# Minibinder substitutions against a START-like domain

The site on this START-like domain-containing protein from Bacteroidota poses a mixed chemical problem. Its strands, with a neighboring loop and helix, set acidic side chains and an arginine among hydrophobic and hydroxyl-bearing ones, so a binder has to cover nonpolar surface while accommodating the charges beside it.

Target sequence: MEKLKFVTEYELRASPKVLFPYISTASGLSQWFAAKVNTLPDHKYDFIWDNESHPARQTSLRQNKSVRFEFLNTGENGHDSNYVDFRLDVSELTQATYLRITDYSTNLDEDELQDMWDGLLDKLKEIVGS

Starting minibinder: SLRAEAEARVVEKILRIAEEFEPKAGRFAKRAFRRILLILRVGKDRKVPPEIVLNSIKIEAKKAEPILSEEEKQEVLSFIDEASREVEALN

Predicted starting complex, target first:
């Protein structure tokens, strides 16, 4: 099945230290990204959207820098899985913090994806004071 | 001072050049240009020397390289080349 690697980013006022719990913990992600996020053993998380379970494994984490979640049972023969990658960086001169989002999935409609992420990031910006 | 005023005009000119590049840029390059525009606006407002502004632009462009197509890399490099010429002309 064909997939799209969608990349977008947002400027946020909060520092990486303040932001990182919101992209890396079940409690933080449940406030903006999914209706509910349950922790599971072995670095797994269950993201609940529309009362449907979407289990994922946290496949990488760099404190205050980045985290990746790979969704289970979305690939072929254990590869090419859907994933979401969250990456923080700070522009040295401006001190602006940027959240870069990579969303790799079977959704091929870039305008729809941008609208979806805009809505999610509106929630996150409300929480962190952007 | 006359030097500070000349520097401010260079940063302002580079800002205008970036404003011309951003709307014509490819999808991922537009994000890089938006970071560059913020650098230029802050640099203008805080009267940052053009050499420091240019260095910050180069750093942010390098961060974007992994997600740019070859065409988009050339768009960003073309802008940096123009900006570099403006800074060099100051000296």
């Amino acid at each position: 099945m064909e997939k799209l690697k969608f990349v977008t980013e947002y400027e946020l006022r909060a520092s990486p230290k303040v932001l990182f719990p919101y992209i890396s913990t079940a409690s933080g992600l449940s406030q903006w990204f999914a209706a509910k996020v349950n922790t599971l053993p072995d670095h797994k998380y269950d993201f609940i959207w529309d009362n449907e379970s979407h289990p994922a494994r946290q496949t990488s984490l760099r404190q205050n820098k980045s985290v990746r979640f790979e969704f289970l049972n979305t690939g072929e023969n254990g590869h090419d899985s859907n994933y979401v990658d969250f990456r923080l960086d700070v522009s040295e001169l401006t001190q602006a913090t940027y959240l870069r989002i990579t969303d790799y999935s079977t959704n091929l409609d870039e305008d729809e994806l941008q609208d979806m992420w805009d809505g999610l990031l509106d929630k996150l910006k409300e929480i962190v004071g952007s | 001072s006359l030097r500070a005023e000349a520097e401010a005009r260079v940063v302002e000119k580079i800002l205008r050049i970036a404003e011309e590049f951003e709307p014509k840029a490819g999808r991922f390059a537009k994000r890089a240009f938006r970071r560059i525009l913020l650098i230029l606006r802050v640099g203008k407002d805080r009267k940052v020397p053009p050499e420091i502004v240019l260095n910050s632009i180069k750093i942010e462009a390098k961060k974007a390289e992994p997600i740019l197509s070859e065409e988009e890399k050339q768009e960003v490099l073309s802008f940096i080349d123009e900006a570099s010429r403006e800074v060099e002309a100051l000296n």

All structures and rankings here come from prediction, and none reflects a measured affinity. The binder faces the target with helices 2 and 3, and each mutant is made from, and compared with, the best design so far.

## I39V

Binder I39, in helix 2, rests against L93 and T94 in a target loop. With valine here, the mutant ranks far better than the start, and the substitution is kept. V39 touches only T94, and binder V48 also loses contact with target L93. Fewer contacts do not explain the gain, though a shorter branch may let the helix seat more comfortably.

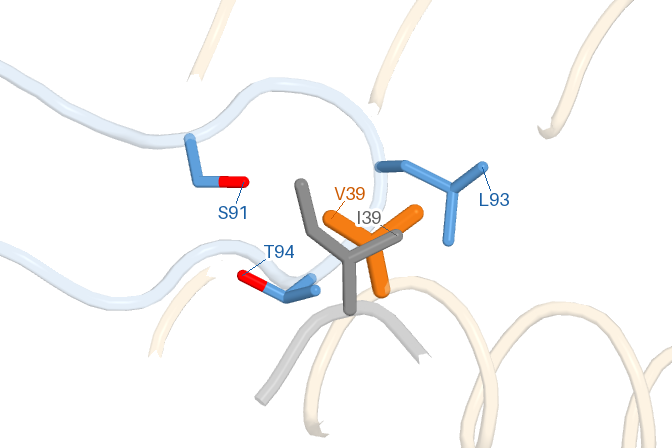
I39V beside target S91, L93 and T94, with the old side chain gray, the new one orange and target residues blue. In every panel, a dashed line is a polar contact in that particular model; only those that persist from model to model count as bonds in the text.

## E60L

In helix 3, binder E60 touches and hydrogen-bonds to target S91, close to the like charge of target D89. Leucine is computed to be strongly unfavorable, so E60 stays. The mutant cannot be placed reliably on the target. The hydrogen bond may be worth more than relief from the repulsion.

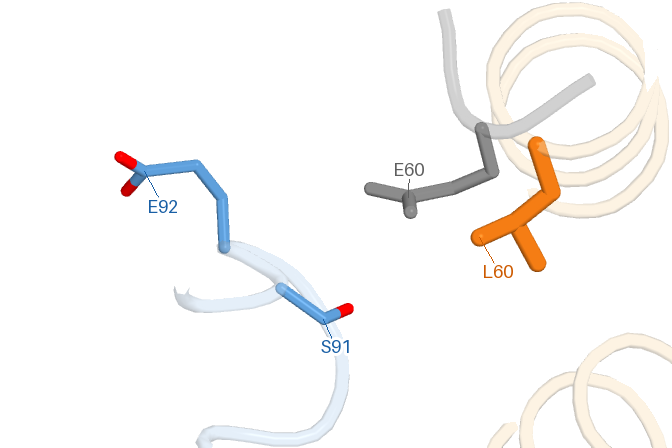
E60L with target S91 and E92.

## V39A

Alanine trims binder V39, which lies against target T94. This mutant ranks far worse and is dropped. A39 only grazes target L93 and T94, and binder E60 loses its packing against target S91. A lone methyl group is probably too small to fill the space beside the loop.

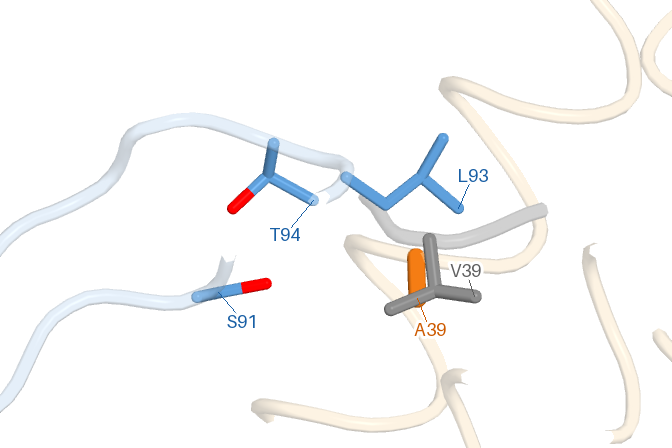
V39A with target S91, L93 and T94.

## A64D

Binder A64, in helix 3, makes only glancing contact with target R100. Aspartate ranks far worse, and alanine remains. D64 forms a salt bridge with R100 but also approaches target E9, while binder V39 and V42 lose contact with target T94 and L93, respectively. Repulsion between the acids and disturbed loop packing likely outweigh the new ion pair.

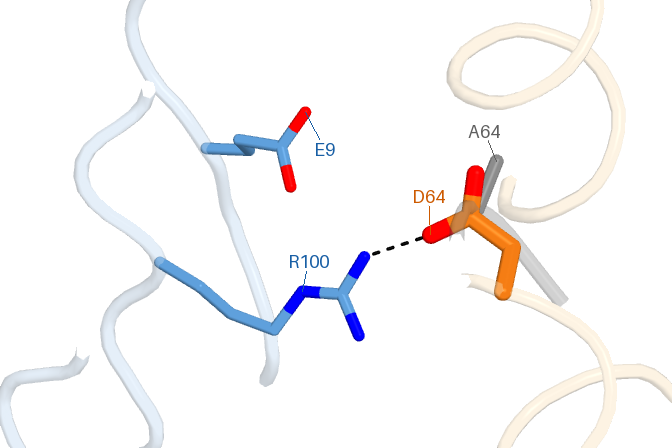
A64D with target E9 and R100.

## R31L

Binder R31, in helix 2, hydrogen-bonds to target T8. Leucine is computed to be highly favorable and joins the best design so far. L31 lies against target T8 and E9, while binder R27 gains contact with target F6 and a hydrogen bond to the backbone of target V7. Leucine plausibly covers this strand without the cost of partly burying a charge.

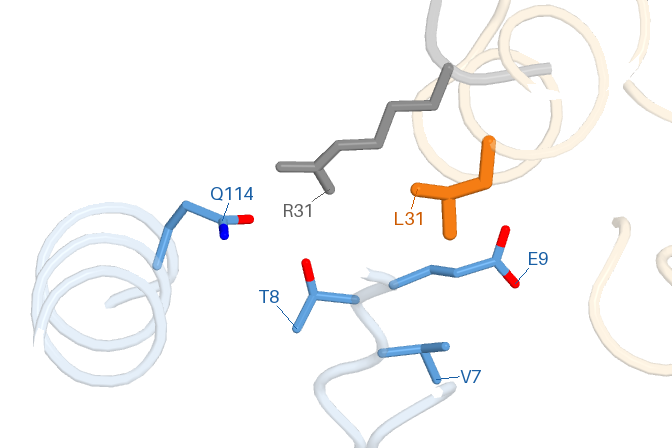
R31L with target V7, T8, E9 and Q114.

## R35N

From helix 2, binder R35 forms salt bridges with target E9 and D89 and leans on Y98, near the target's positive R100. The asparagine mutant ranks far worse and is set aside. Its predicted placement is too uncertain to read contacts from, but a short, neutral amide presumably cannot replace a cation that reaches both acids.

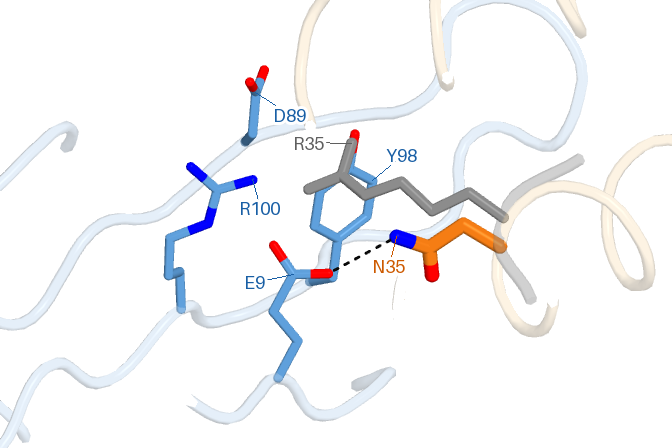
R35N with target E9, D89, Y98 and R100.

## F28N

Asparagine replaces binder F28, a helix 2 ring that contacts target V7. The mutant ranks better, and N28 is carried forward. It hardly reaches V7, but binder L31 now covers that residue. Binder R27 gains a salt bridge with target D111 and loses its hydrogen bond to the V7 backbone. Removing the ring may give these neighbors room to settle.

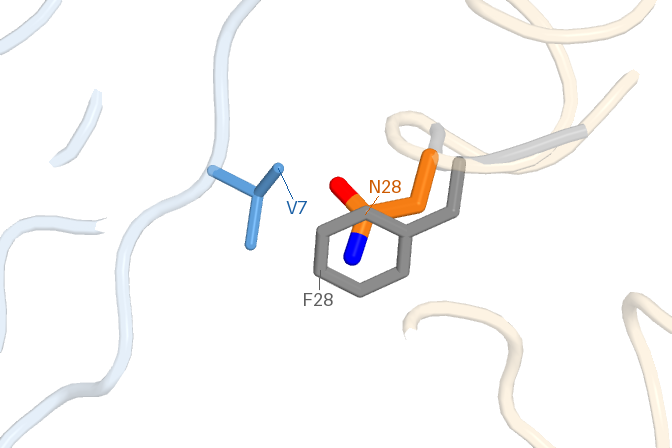
F28N with target V7.

## L38H

Binder L38, in helix 2, sits against target T94. Histidine leaves the ranking about the same, so leucine stays. H38 keeps that contact and adds hydrogen bonds to target E11 and Y98. These may only repay the cost of taking the polar groups out of water.

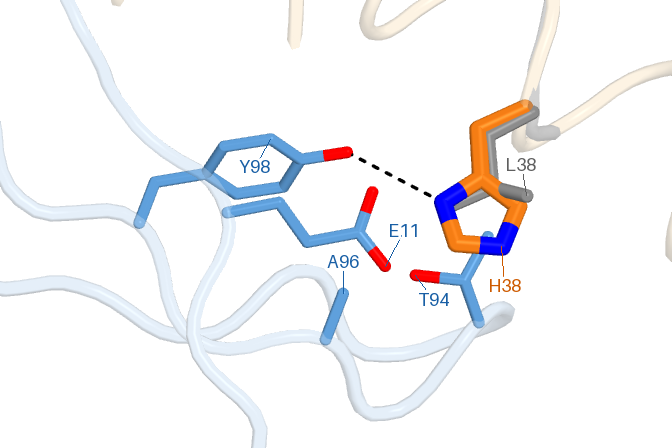
L38H with target E11, T94, A96 and Y98.

## L31R

Binder L31 now spans target V7, T8 and E9, and this mutant restores arginine with N28 present. It ranks far worse, and L31 is retained. R31 hydrogen-bonds to target T8 and Q114 and touches T8 and E9, but no longer covers V7. Nonpolar coverage appears more valuable here than added hydrogen bonds.

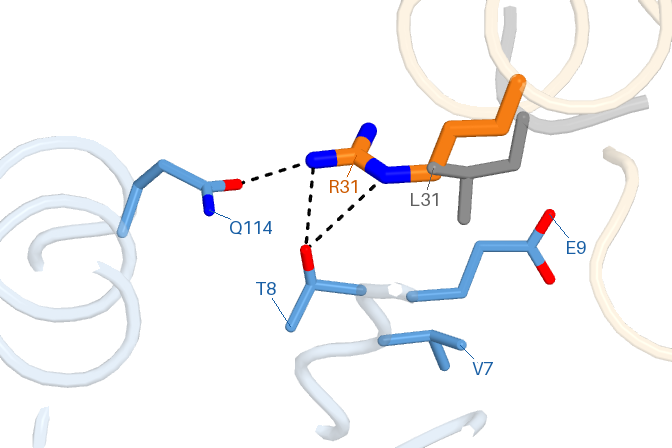
L31R with target V7, T8, E9 and Q114.

## R27H

Binder R27, in helix 2, touches target F6 and E110, forms salt bridges with E110 and D111, and hydrogen-bonds to Q114. Histidine is computed to be roughly neutral and is not adopted. H27 retains only the F6 contact, suggesting that the polar links to the target helix add little, perhaps because water competes for them.

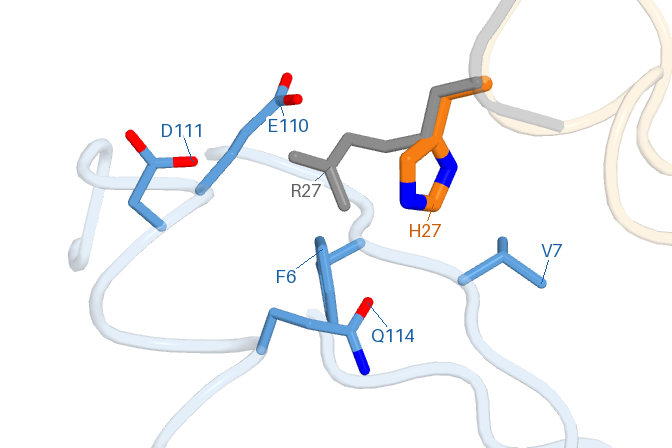
R27H with target F6, V7, E110, D111 and Q114.

## L31V

Valine shortens binder L31, the side chain lying across target V7, T8 and E9. The substitution is computed to be unfavorable, so leucine remains. V31 reaches only E9. Being hydrophobic seems insufficient without the length to extend along the strand.

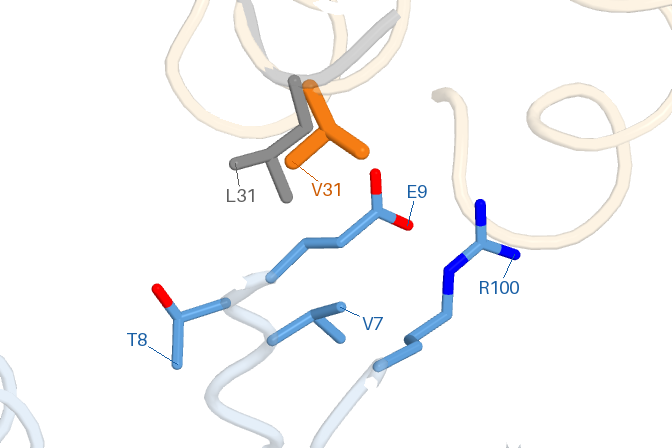
L31V with target V7, T8, E9 and R100.

## I67D

In helix 3, binder I67 contacts target V7 and R100. An aspartate mutant ranks about level with the best design so far, which keeps I67. D67 still touches V7 and forms a salt bridge with R100, so an ion pair may be making up for lost nonpolar contact.

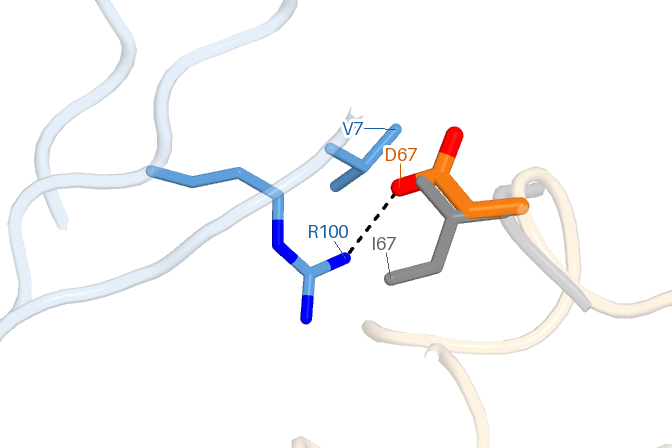
I67D with target V7 and R100.

## L38Y

Tyrosine puts a large ring in place of binder L38, next to target T94. The ranking hardly moves, and leucine is kept. Y38 contacts target E11, T94 and A96, while binder R27 trades its links to target E110 and D111 for a hydrogen bond to the V7 backbone. The position seems to have room for bulk without rewarding it.

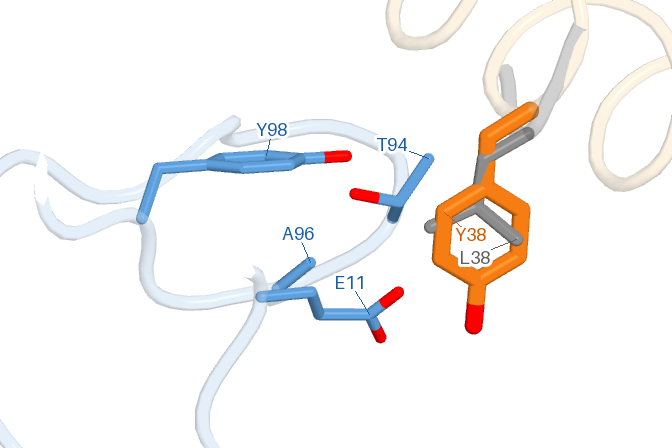
L38Y with target E11, T94, A96 and Y98.

## S56F

Binder S56, in helix 3, touches target L93. Phenylalanine ranks about the same and is not carried forward. F56 lies against target E92 and L93, but binder V42 loses its contact with L93, so the changes may cancel.

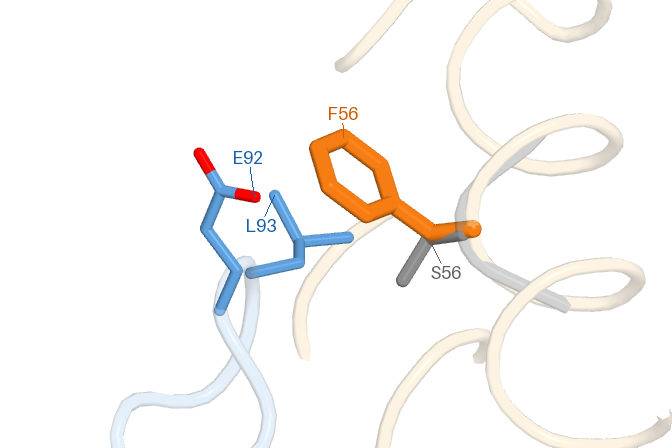
S56F with target E92 and L93.

## S56E

Glutamate introduces a charge at binder S56, beside target L93. This substitution is computed to make little difference, and serine stays. E56 simply maintains the L93 contact. Tolerance of both a ring and an acid suggests a partly exposed position.

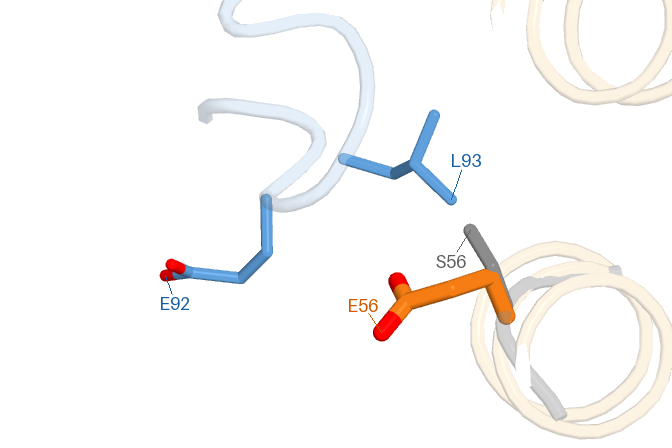
S56E with target E92 and L93.

## V39Y

Binder V39, in contact with target T94, becomes tyrosine. The mutant ranks far worse, leaving valine in place. Y39 hydrogen-bonds to target S91 and rests on S91 and L93 instead of T94. Binder R27 shifts as it does in the neutral L38Y mutant, so the likelier cause is a ring too large for the space by the loop.

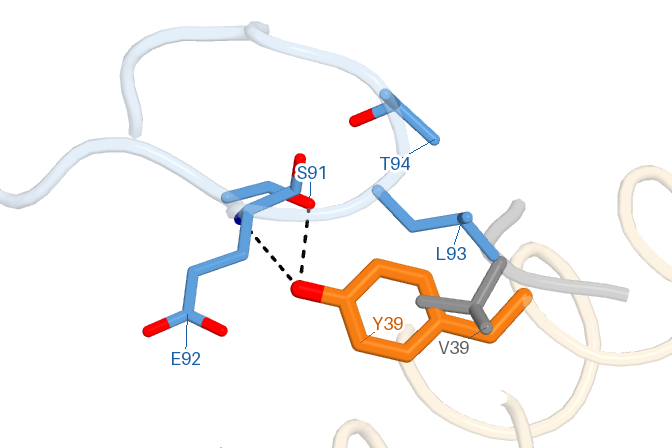
V39Y with target S91, E92, L93 and T94.

## R46M

Binder R46, in helix 2, just brushes target L93. With methionine the ranking is essentially unchanged, and arginine is retained. M46 makes no consistent contact with the target, as expected of a position at the edge of the interface.

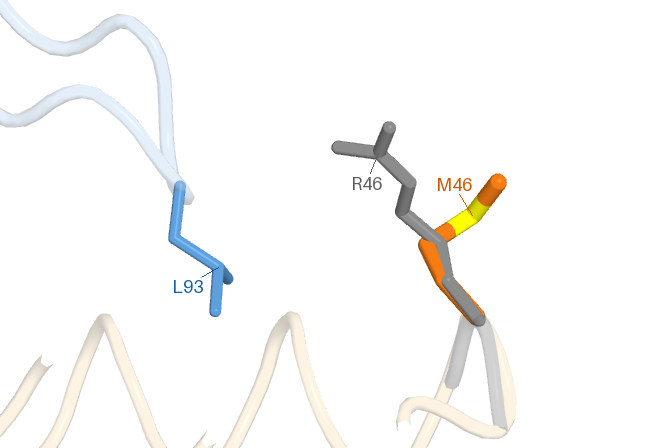
R46M with target L93.

## F28N, R31L and I39V together

The best design overall carries F28N, R31L and I39V. It ranks far better than the start, and its interface is predicted with confidence.

Final sequence: SLRAEAEARVVEKILRIAEEFEPKAGRNAKLAFRRILLVLRVGKDRKVPPEIVLNSIKIEAKKAEPILSEEEKQEVLSFIDEASREVEALN

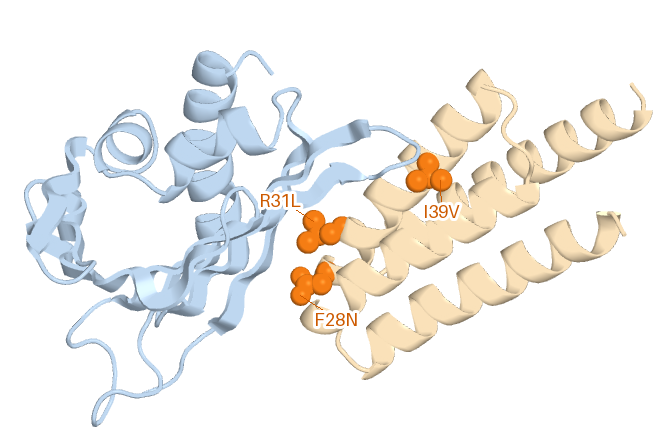
The final complex, with the target pale blue, the binder pale orange and the side chains changed by F28N, R31L and I39V as orange spheres.

## What this target wants from a binder

The predictions favor nonpolar side chains of closely matched size at two binder positions. At 31, leucine covers target V7, T8 and E9 and outranks both valine and arginine. At 39, valine against target T94 ranks far above alanine, isoleucine and tyrosine. Nearby, at binder position 28, asparagine is preferred to phenylalanine.

They also favor keeping two polar residues: binder R35, a long cation that pairs with target E9 and D89, and binder E60, which hydrogen-bonds to target S91. Each of these preferences rests on a single replacement. Binder V42 against the target loop and binder K63 paired with target D89 belong to the modelled interface but are untested.

Binder positions 27, 38, 46, 56 and 67 tolerate the substitutions tried, and extra contacts there bring no clear computed gain. The predictions argue against shrinking or enlarging binder V39, shortening L31 or returning it to arginine, giving up the polar contacts of R35 or E60, and placing an acid at 64, where pairing with target R100 also brings it close to target E9.